Researcher: The target is a DUF3081 domain-containing protein: MALDTRVDVHQALRVFQKIQQLGTREDDNYRYKGITATSDYDGYTLILKDDYVTLTILFHSKFKLEYRGAVRLVHFLEQLSDIDRHRAPRKHPD

The starting design is a 64-residue minibinder: PPLSPEELLRQIVSLLKKVAKKGGEASEEENEELESLLQQFFEEYPGMSSSEGFFYIFKKMRAQ

In silico complex, binder last:
């Protein structure tokens, strides 16, 4: 099935950045609208996840996608799309 | 006979809304049905990117 190859990596990167700007920080995680943005300890791997879906963004625009059911994946993609449409207010200091 | 792209889009949105109304948990059969509908939908538009296809799906969901 081609569904697991249908992630827009550039959209996902924009959403990762918006979650860091708009979300609530907890340790090394940022959470916004039910999606958690985090990175691994080396800083080269970016992760967007909810309770059912984990999107791991790797080097050279590669990604790994783990999900429990197509409906949950589509809902995750819908939330990424919705966050991507949100205008970021002012930059927040890290 | 194969469904038209408009009917595929309608059935995809209907399935997503049905699952949402019952609490968001899809059966194995519903997940398989969605994958089949999505495969048919993207096959009807081989030049369409994934972002374009999902844009139409999400736009239709917001309009209903």
């Amino acid at each position: 099935m081609a569904l697991d190859t249908r992630v827009d990596v550039h959209q996902a990167l924009r959403v990762f950045q918006k979650i860091q700007q708009l979300g609530t920080r907890e340790d090394d995680n940022y959470r916004y609208k039910g999606i958690t943005a985090t990175s691994d300890y080396d800083g080269y791997t970016l992760i967007l996840k909810d309770d059912y879906v984990t999107l791991t963004i790797l080097f050279h625009s590669k990604f790994k996608l783990e999900y429990r059911g197509a409906v949950r994946l589509v809902h995750f993609l819908e939330q990424l799309s919705d966050i991507d449409r949100h205008r970021a207010p002012r930059k927040h200091p890290d | 006979p194969p469904l038209s792209p408009e009917e595929l889009l309608r059935q995809i949105v209907s399935l997503l809304k049905k699952v949402a109304k019952k609490g968001g948990e899809a059966s194995e059969e519903e997940n398989e049905e969605l994958e089949s509908l999505l495969q048919q939908f993207f096959e009807e538009y081989p030049g369409m990117s994934s972002s374009e296809g999902f844009f139409y799906i999400f736009k239709k969901m917001r309009a209903q």

How does it sit?

Modeller: Every structure and binding outcome here is computed rather than measured. Binder Leu16, Val19, Ala26 and Leu34 gather around target Val71 and Val74. In the binder's second helix, Asn31 hydrogen-bonds to the backbone of target Ala70 and Val71, while Glu35 and Leu38 meet target Leu3. Its third helix lays Phe54 and Phe58 against target Val74 and Leu77.

Researcher: Does the first step, V19A with F55D, bind less or more avidly than the start?

Modeller: More avidly, by prediction, so it becomes the incumbent. Ala19, in the binder's first helix, still touches target Val71. In the third, Asp55 hydrogen-bonds to target Ser81, where phenylalanine had no lasting contact. Binder Gly23 also gains a backbone hydrogen bond to target Arg72. Either change could be responsible.

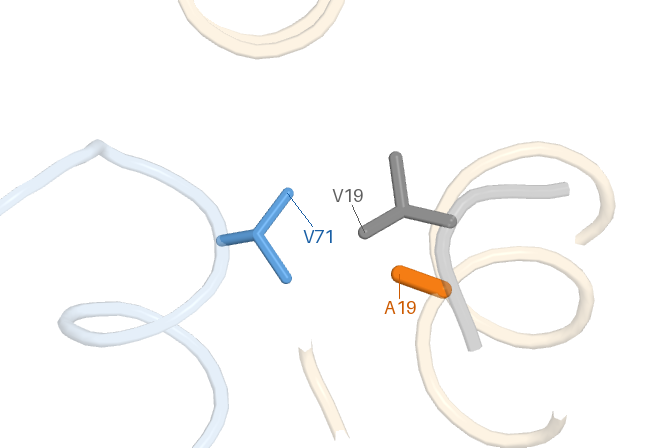
V19A beside target Val71, with the old side chain gray, the new one orange and target residues blue. Only one of the repeated predictions is pictured each time, with dashes for its possible hydrogen bonds; a bond that most other predictions lack is treated as absent in the text.

Researcher: Should S51N with F54Q go into affinity maturation?

Modeller: No; predicted binding declines. Binder Asn51 loses serine's hydrogen bond to target Asp8, and Gln54 leaves target Val74 and Leu77 for Leu3. A polar amide probably suits that hydrophobic patch poorly.

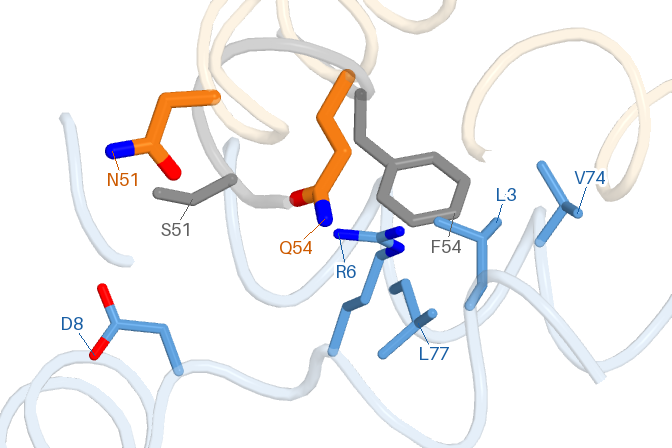
S51N and F54Q with target Leu3, Asp8, Val74 and Leu77.

Researcher: If F58V with R62Q were built, would it beat the incumbent?

Modeller: Probably not; it is predicted to fall far short. Binder Phe58 spans target Val74, Leu77, Glu78 and Ser81, whereas valine reaches only Glu78. Further along the third helix, Gln62 removes a positive charge near target Arg85 but merely grazes Glu78. Lost packing, the lost arginine or both may matter.

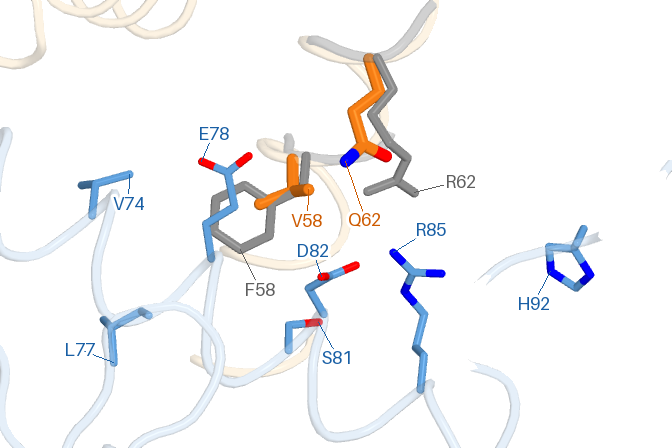
F58V and R62Q with target Val74, Leu77, Glu78, Ser81 and Arg85.

Researcher: Should I expect L16V with R62Y to boost binding?

Modeller: No, expect a decline. Binder Val16 still meets target Val74, and Tyr62 hydrogen-bonds to target Glu78, but binder Phe54 slips off Val74. The new bond may not repay the thinner packing.

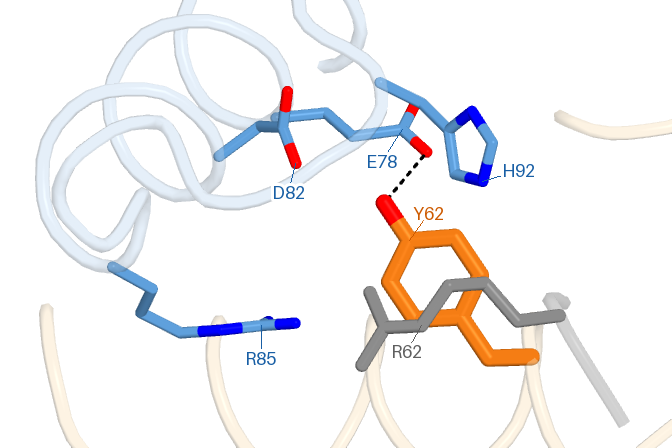
R62Y with target Glu78, Asp82 and Arg85.

Researcher: Does Q39D with F54Y retain, exceed or fall short of the incumbent's binding?

Modeller: It is predicted to exceed it, and both changes carry forward. Binder Asp39, in the second helix, brushes target Ala2 and Leu3, where glutamine had no stable contact. Binder Tyr54 keeps an aromatic ring on target Leu77 but loses Val74. These contacts don't explain the gain.

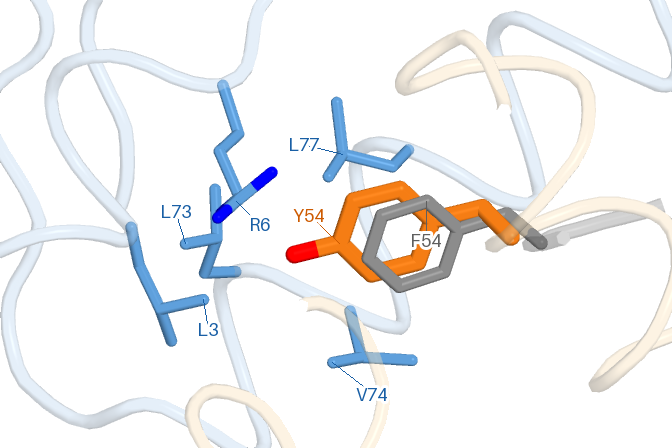
F54Y with target Leu3, Val74 and Leu77.

Researcher: Does S50N with Y54D weaken binding?

Modeller: Yes, sharply in the prediction. Binder Asn50, in the third helix, adds hydrogen bonds to target Arg6, which serine simply rested against. But binder Asp54 hardly reaches target Leu77. Replacing a ring with a charge beside hydrophobic residues plausibly outweighs those bonds.

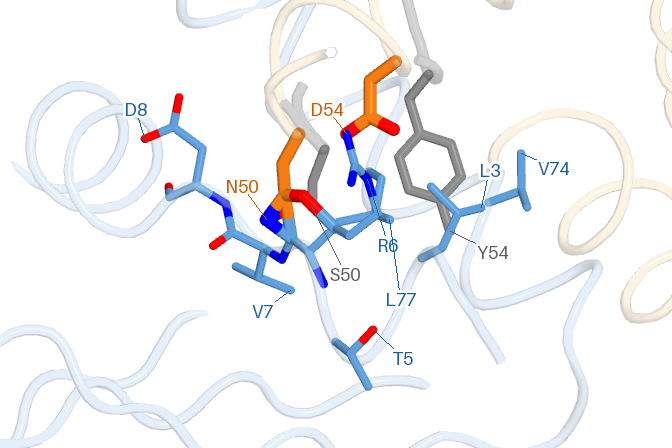
S50N and Y54D with target Arg6, Val7 and Leu77.

Researcher: Does A26S with L38F bind less or more avidly than the incumbent?

Modeller: Far less avidly, as modelled. Ser26, in the binder's loop, stays on target Val71, while Phe38 keeps target Leu3 and adds Val74. Despite the added contact, the ring may crowd the interface, or the hydroxyl may suit Val71 poorly.

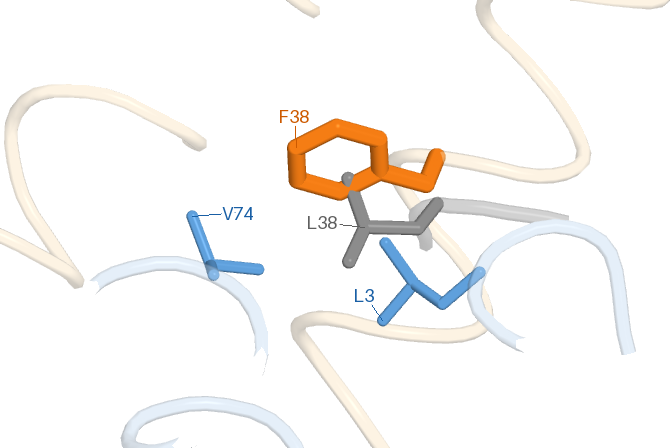
L38F with target Leu3 and Val74.

Researcher: Should D39V with F58L go into affinity maturation?

Modeller: Optional; predicted binding is about the same, so the incumbent stays. Binder Leu58 keeps only target Glu78, but Val39 settles against target Leu3, Tyr54 reaches target Val74, and Arg62 forms a salt bridge with Glu78. Those gains may offset the lost ring.

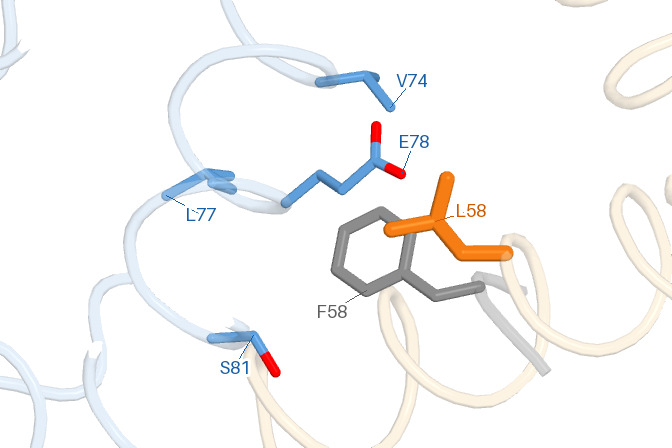
F58L with target Val74, Leu77, Glu78 and Ser81.

Researcher: Would N31D with D39N, if built, beat the incumbent?

Modeller: Probably not; they are predicted to be even, and neither change is kept. Binder Asp31 preserves the hydrogen bonds to the backbone of target Ala70 and Val71, presumably because it too offers an accepting oxygen. Binder Asn39 shifts to target Met1.

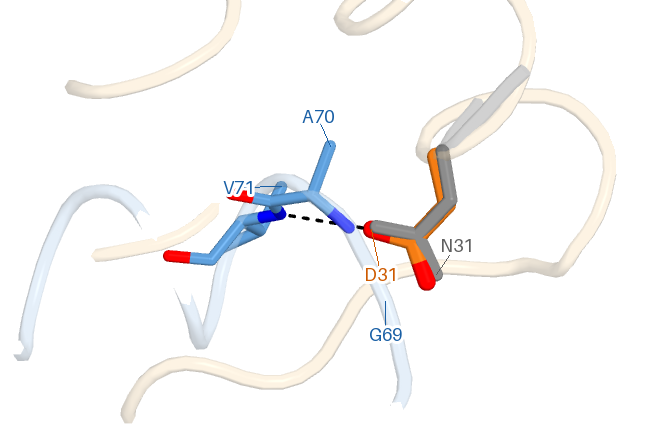
N31D with target Gly69, Ala70 and Val71.

Researcher: Should I expect a boost from F58Y with R62Q?

Modeller: No, expect a steep decline. Binder Tyr58 holds target Val74 and Glu78 but loses Leu77 and Ser81. Binder Gln62 finds no lasting partner, and Ser51 releases target Asp8. R62Q has now featured in two large losses, which casts suspicion on it without isolating it.

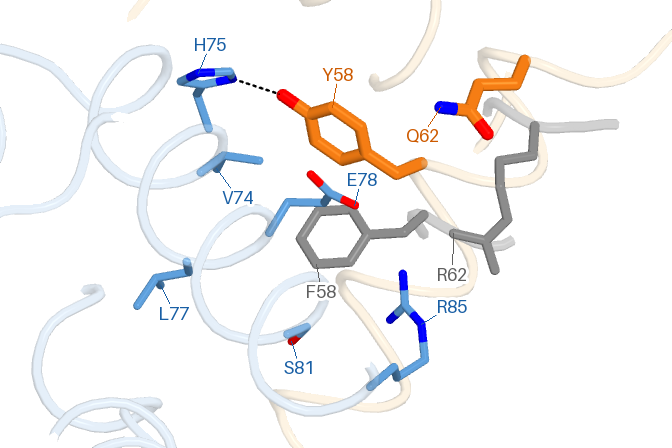
F58Y and R62Q with target Val74, Leu77, Glu78 and Arg85.

Researcher: Does G24E with N31D retain, exceed or fall short of the incumbent's binding?

Modeller: It falls short in the prediction. Glu24, in the binder's loop, keeps glycine's backbone hydrogen bond to target Arg72, and binder Asp31 keeps its bonds too. Since N31D was tolerated earlier, glutamate is the likelier cause, perhaps by bringing charge near target Val71, which binder Ala19 no longer touches.

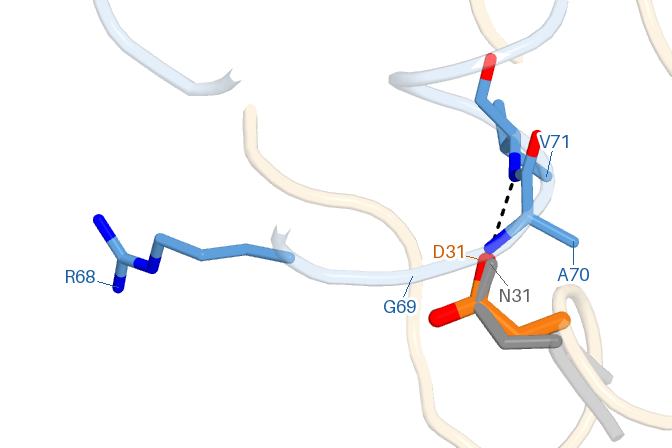
N31D with target Arg68, Gly69, Ala70 and Val71.

Researcher: Does E35N with L38P weaken binding?

Modeller: Yes, the predicted loss is large. Binder Glu35 and Leu38 both lay against target Leu3, with Glu35 also hydrogen-bonding to target Tyr67. The variant cannot be placed reliably, so its contacts are unknown. Proline may well disrupt the second helix.

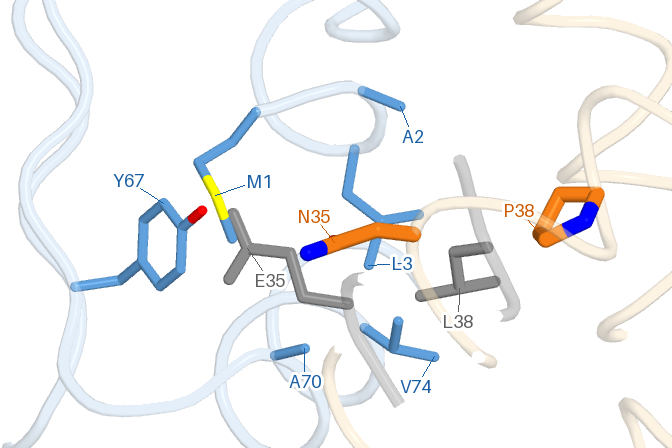
E35N and L38P with target Leu3 and Tyr67.

Researcher: Does A19E with E35M bind less or more avidly?

Modeller: Much less avidly, by prediction. Binder Glu19 puts a charge against hydrophobic target Val71. Binder Met35 touches target Leu3 and Ala70 but gives up the Tyr67 hydrogen bond, and binder Asp55 loses its bond to target Ser81. Any of these could contribute.

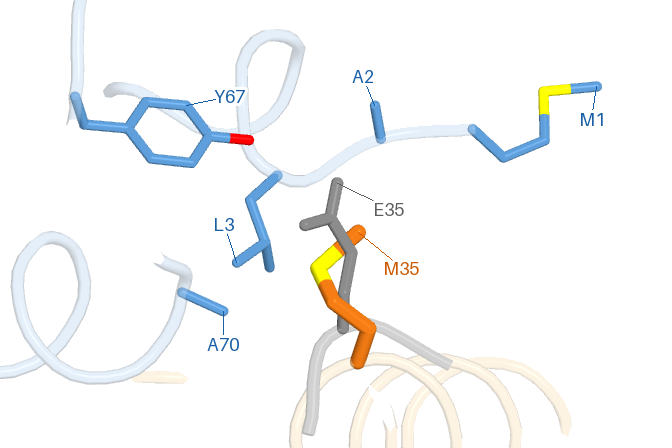
E35M with target Leu3, Tyr67 and Ala70.

Researcher: Should G23A with D39E go into affinity maturation?

Modeller: Optional; modelled binding seems unaffected, and the incumbent stands. Ala23, in the binder's loop, keeps the hydrogen bond to target Arg72, which needs only its backbone. Binder Glu39, like aspartate, just skims the target's N-terminus.

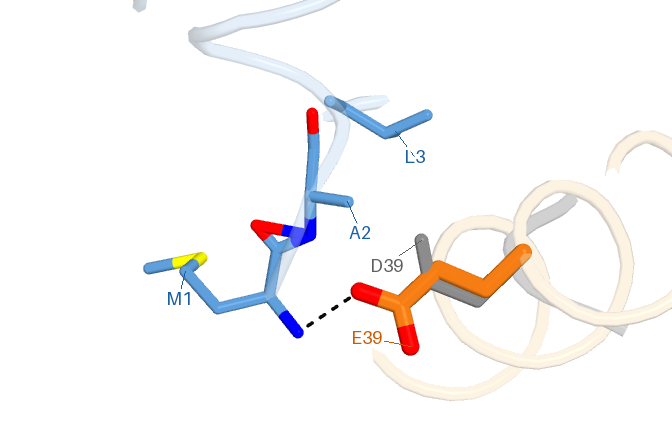
D39E with target Met1, Ala2 and Leu3.

Researcher: Assuming A19I with A26D were built, would it beat the incumbent?

Modeller: Probably not; it is expected to fall far short. Binder Ile19 still meets target Val71, but Asp26 leaves it and only grazes target Gly69. Extra bulk at 19 and charge at 26 may both fit poorly around that valine.

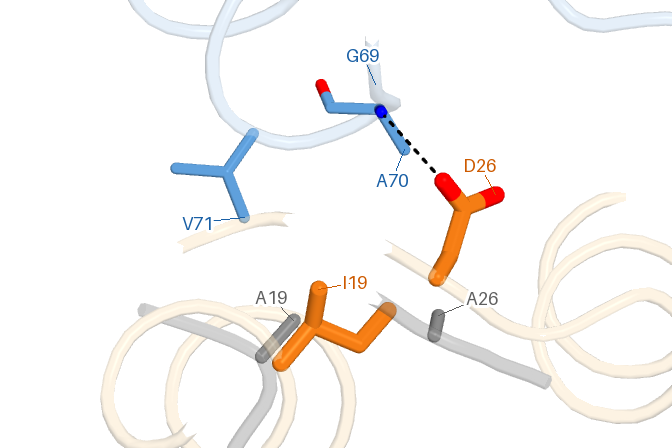
A19I and A26D with target Gly69, Ala70 and Val71, the old binder laid onto the new pose.

Researcher: Should I expect G24L with S50A to boost binding?

Modeller: Yes, a boost is predicted, making this the incumbent. Binder Leu24 trades glycine's backbone hydrogen bond for packing across target Val71, Arg72 and His75. Binder Ala50 keeps target Arg6 and adds Val7. Both plausibly bury more nonpolar surface, though their effects cannot be separated.

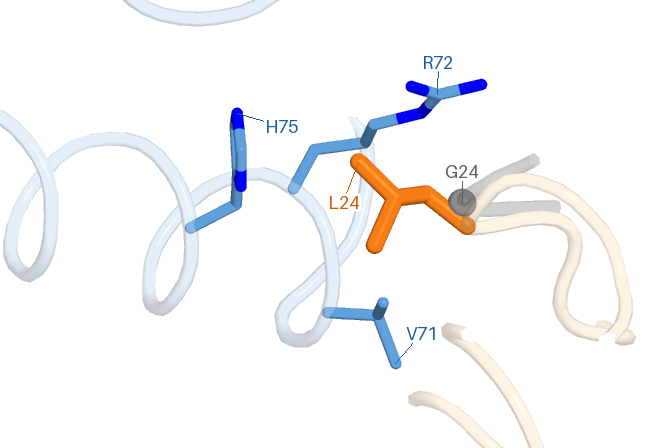
G24L with target Val71, Arg72 and His75.

Researcher: Does E35Q with Y54V retain, exceed or fall short of that binding?

Modeller: It roughly retains it, as modelled, so the incumbent stays. Binder Gln35 leaves target Leu3 and Tyr67 for Met1, while binder Val54 keeps target Leu77 and adds Val74 and Glu78. Gains and losses may cancel.

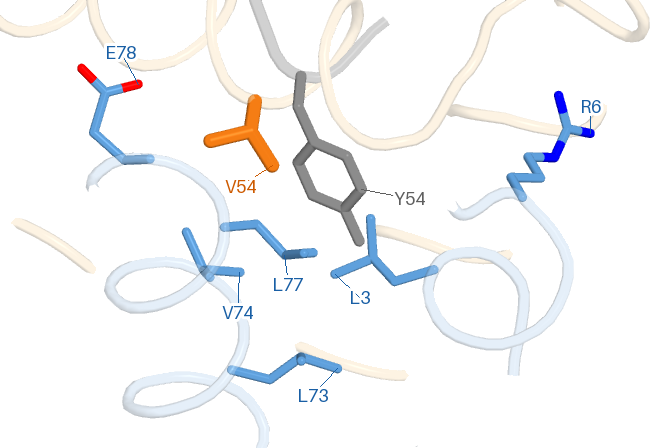
Y54V with target Val74, Leu77 and Glu78.

Researcher: Which design is best overall?

Modeller: The one carrying V19A, G24L, Q39D, S50A, F54Y and F55D. It is predicted to bind far better than the start, with a confidently modelled interface: PPLSPEELLRQIVSLLKKAAKKGLEASEEENEELESLLDQFFEEYPGMSASEGYDYIFKKMRAQ

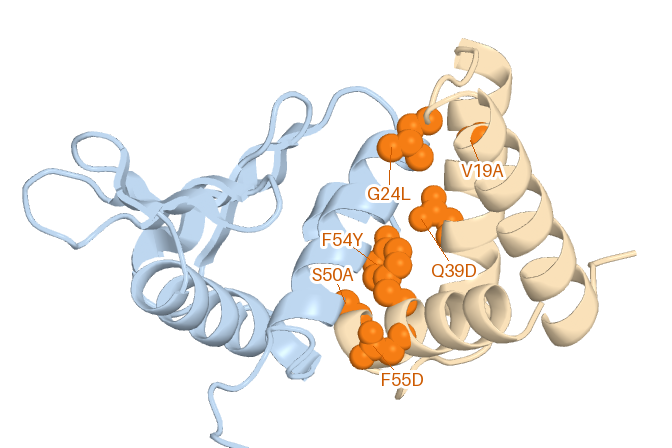
The final complex, with the target pale blue, the binder pale orange and side chains that differ from the start as orange spheres.

Researcher: What does this target want from a binder?

Modeller: The changes came in pairs, so single-position lessons are inferences. The predictions favor nonpolar cover for target Val71 and Val74, with small alanines at binder positions 19 and 26 and leucines at 16, 24 and 34. They favor an aromatic or hydrophobic residue at binder position 54 against target Leu77, with Phe58 alongside, Leu38 on target Leu3 and Ala50 by target Arg6 and Val7.

Around that packing, the favored design hydrogen-bonds through Asn31 to the target backbone, and through Glu35, Ser51 and Asp55 to target Tyr67, Asp8 and Ser81, respectively. Binder position 39 tolerates variety. Binder Arg62 seems worth keeping despite nearby target Arg85, since every step replacing it loses ground.

The predictions disfavor variants with acidic residues at binder positions 19, 24 or 26, glutamine or aspartate at 54, and phenylalanine or proline at 38.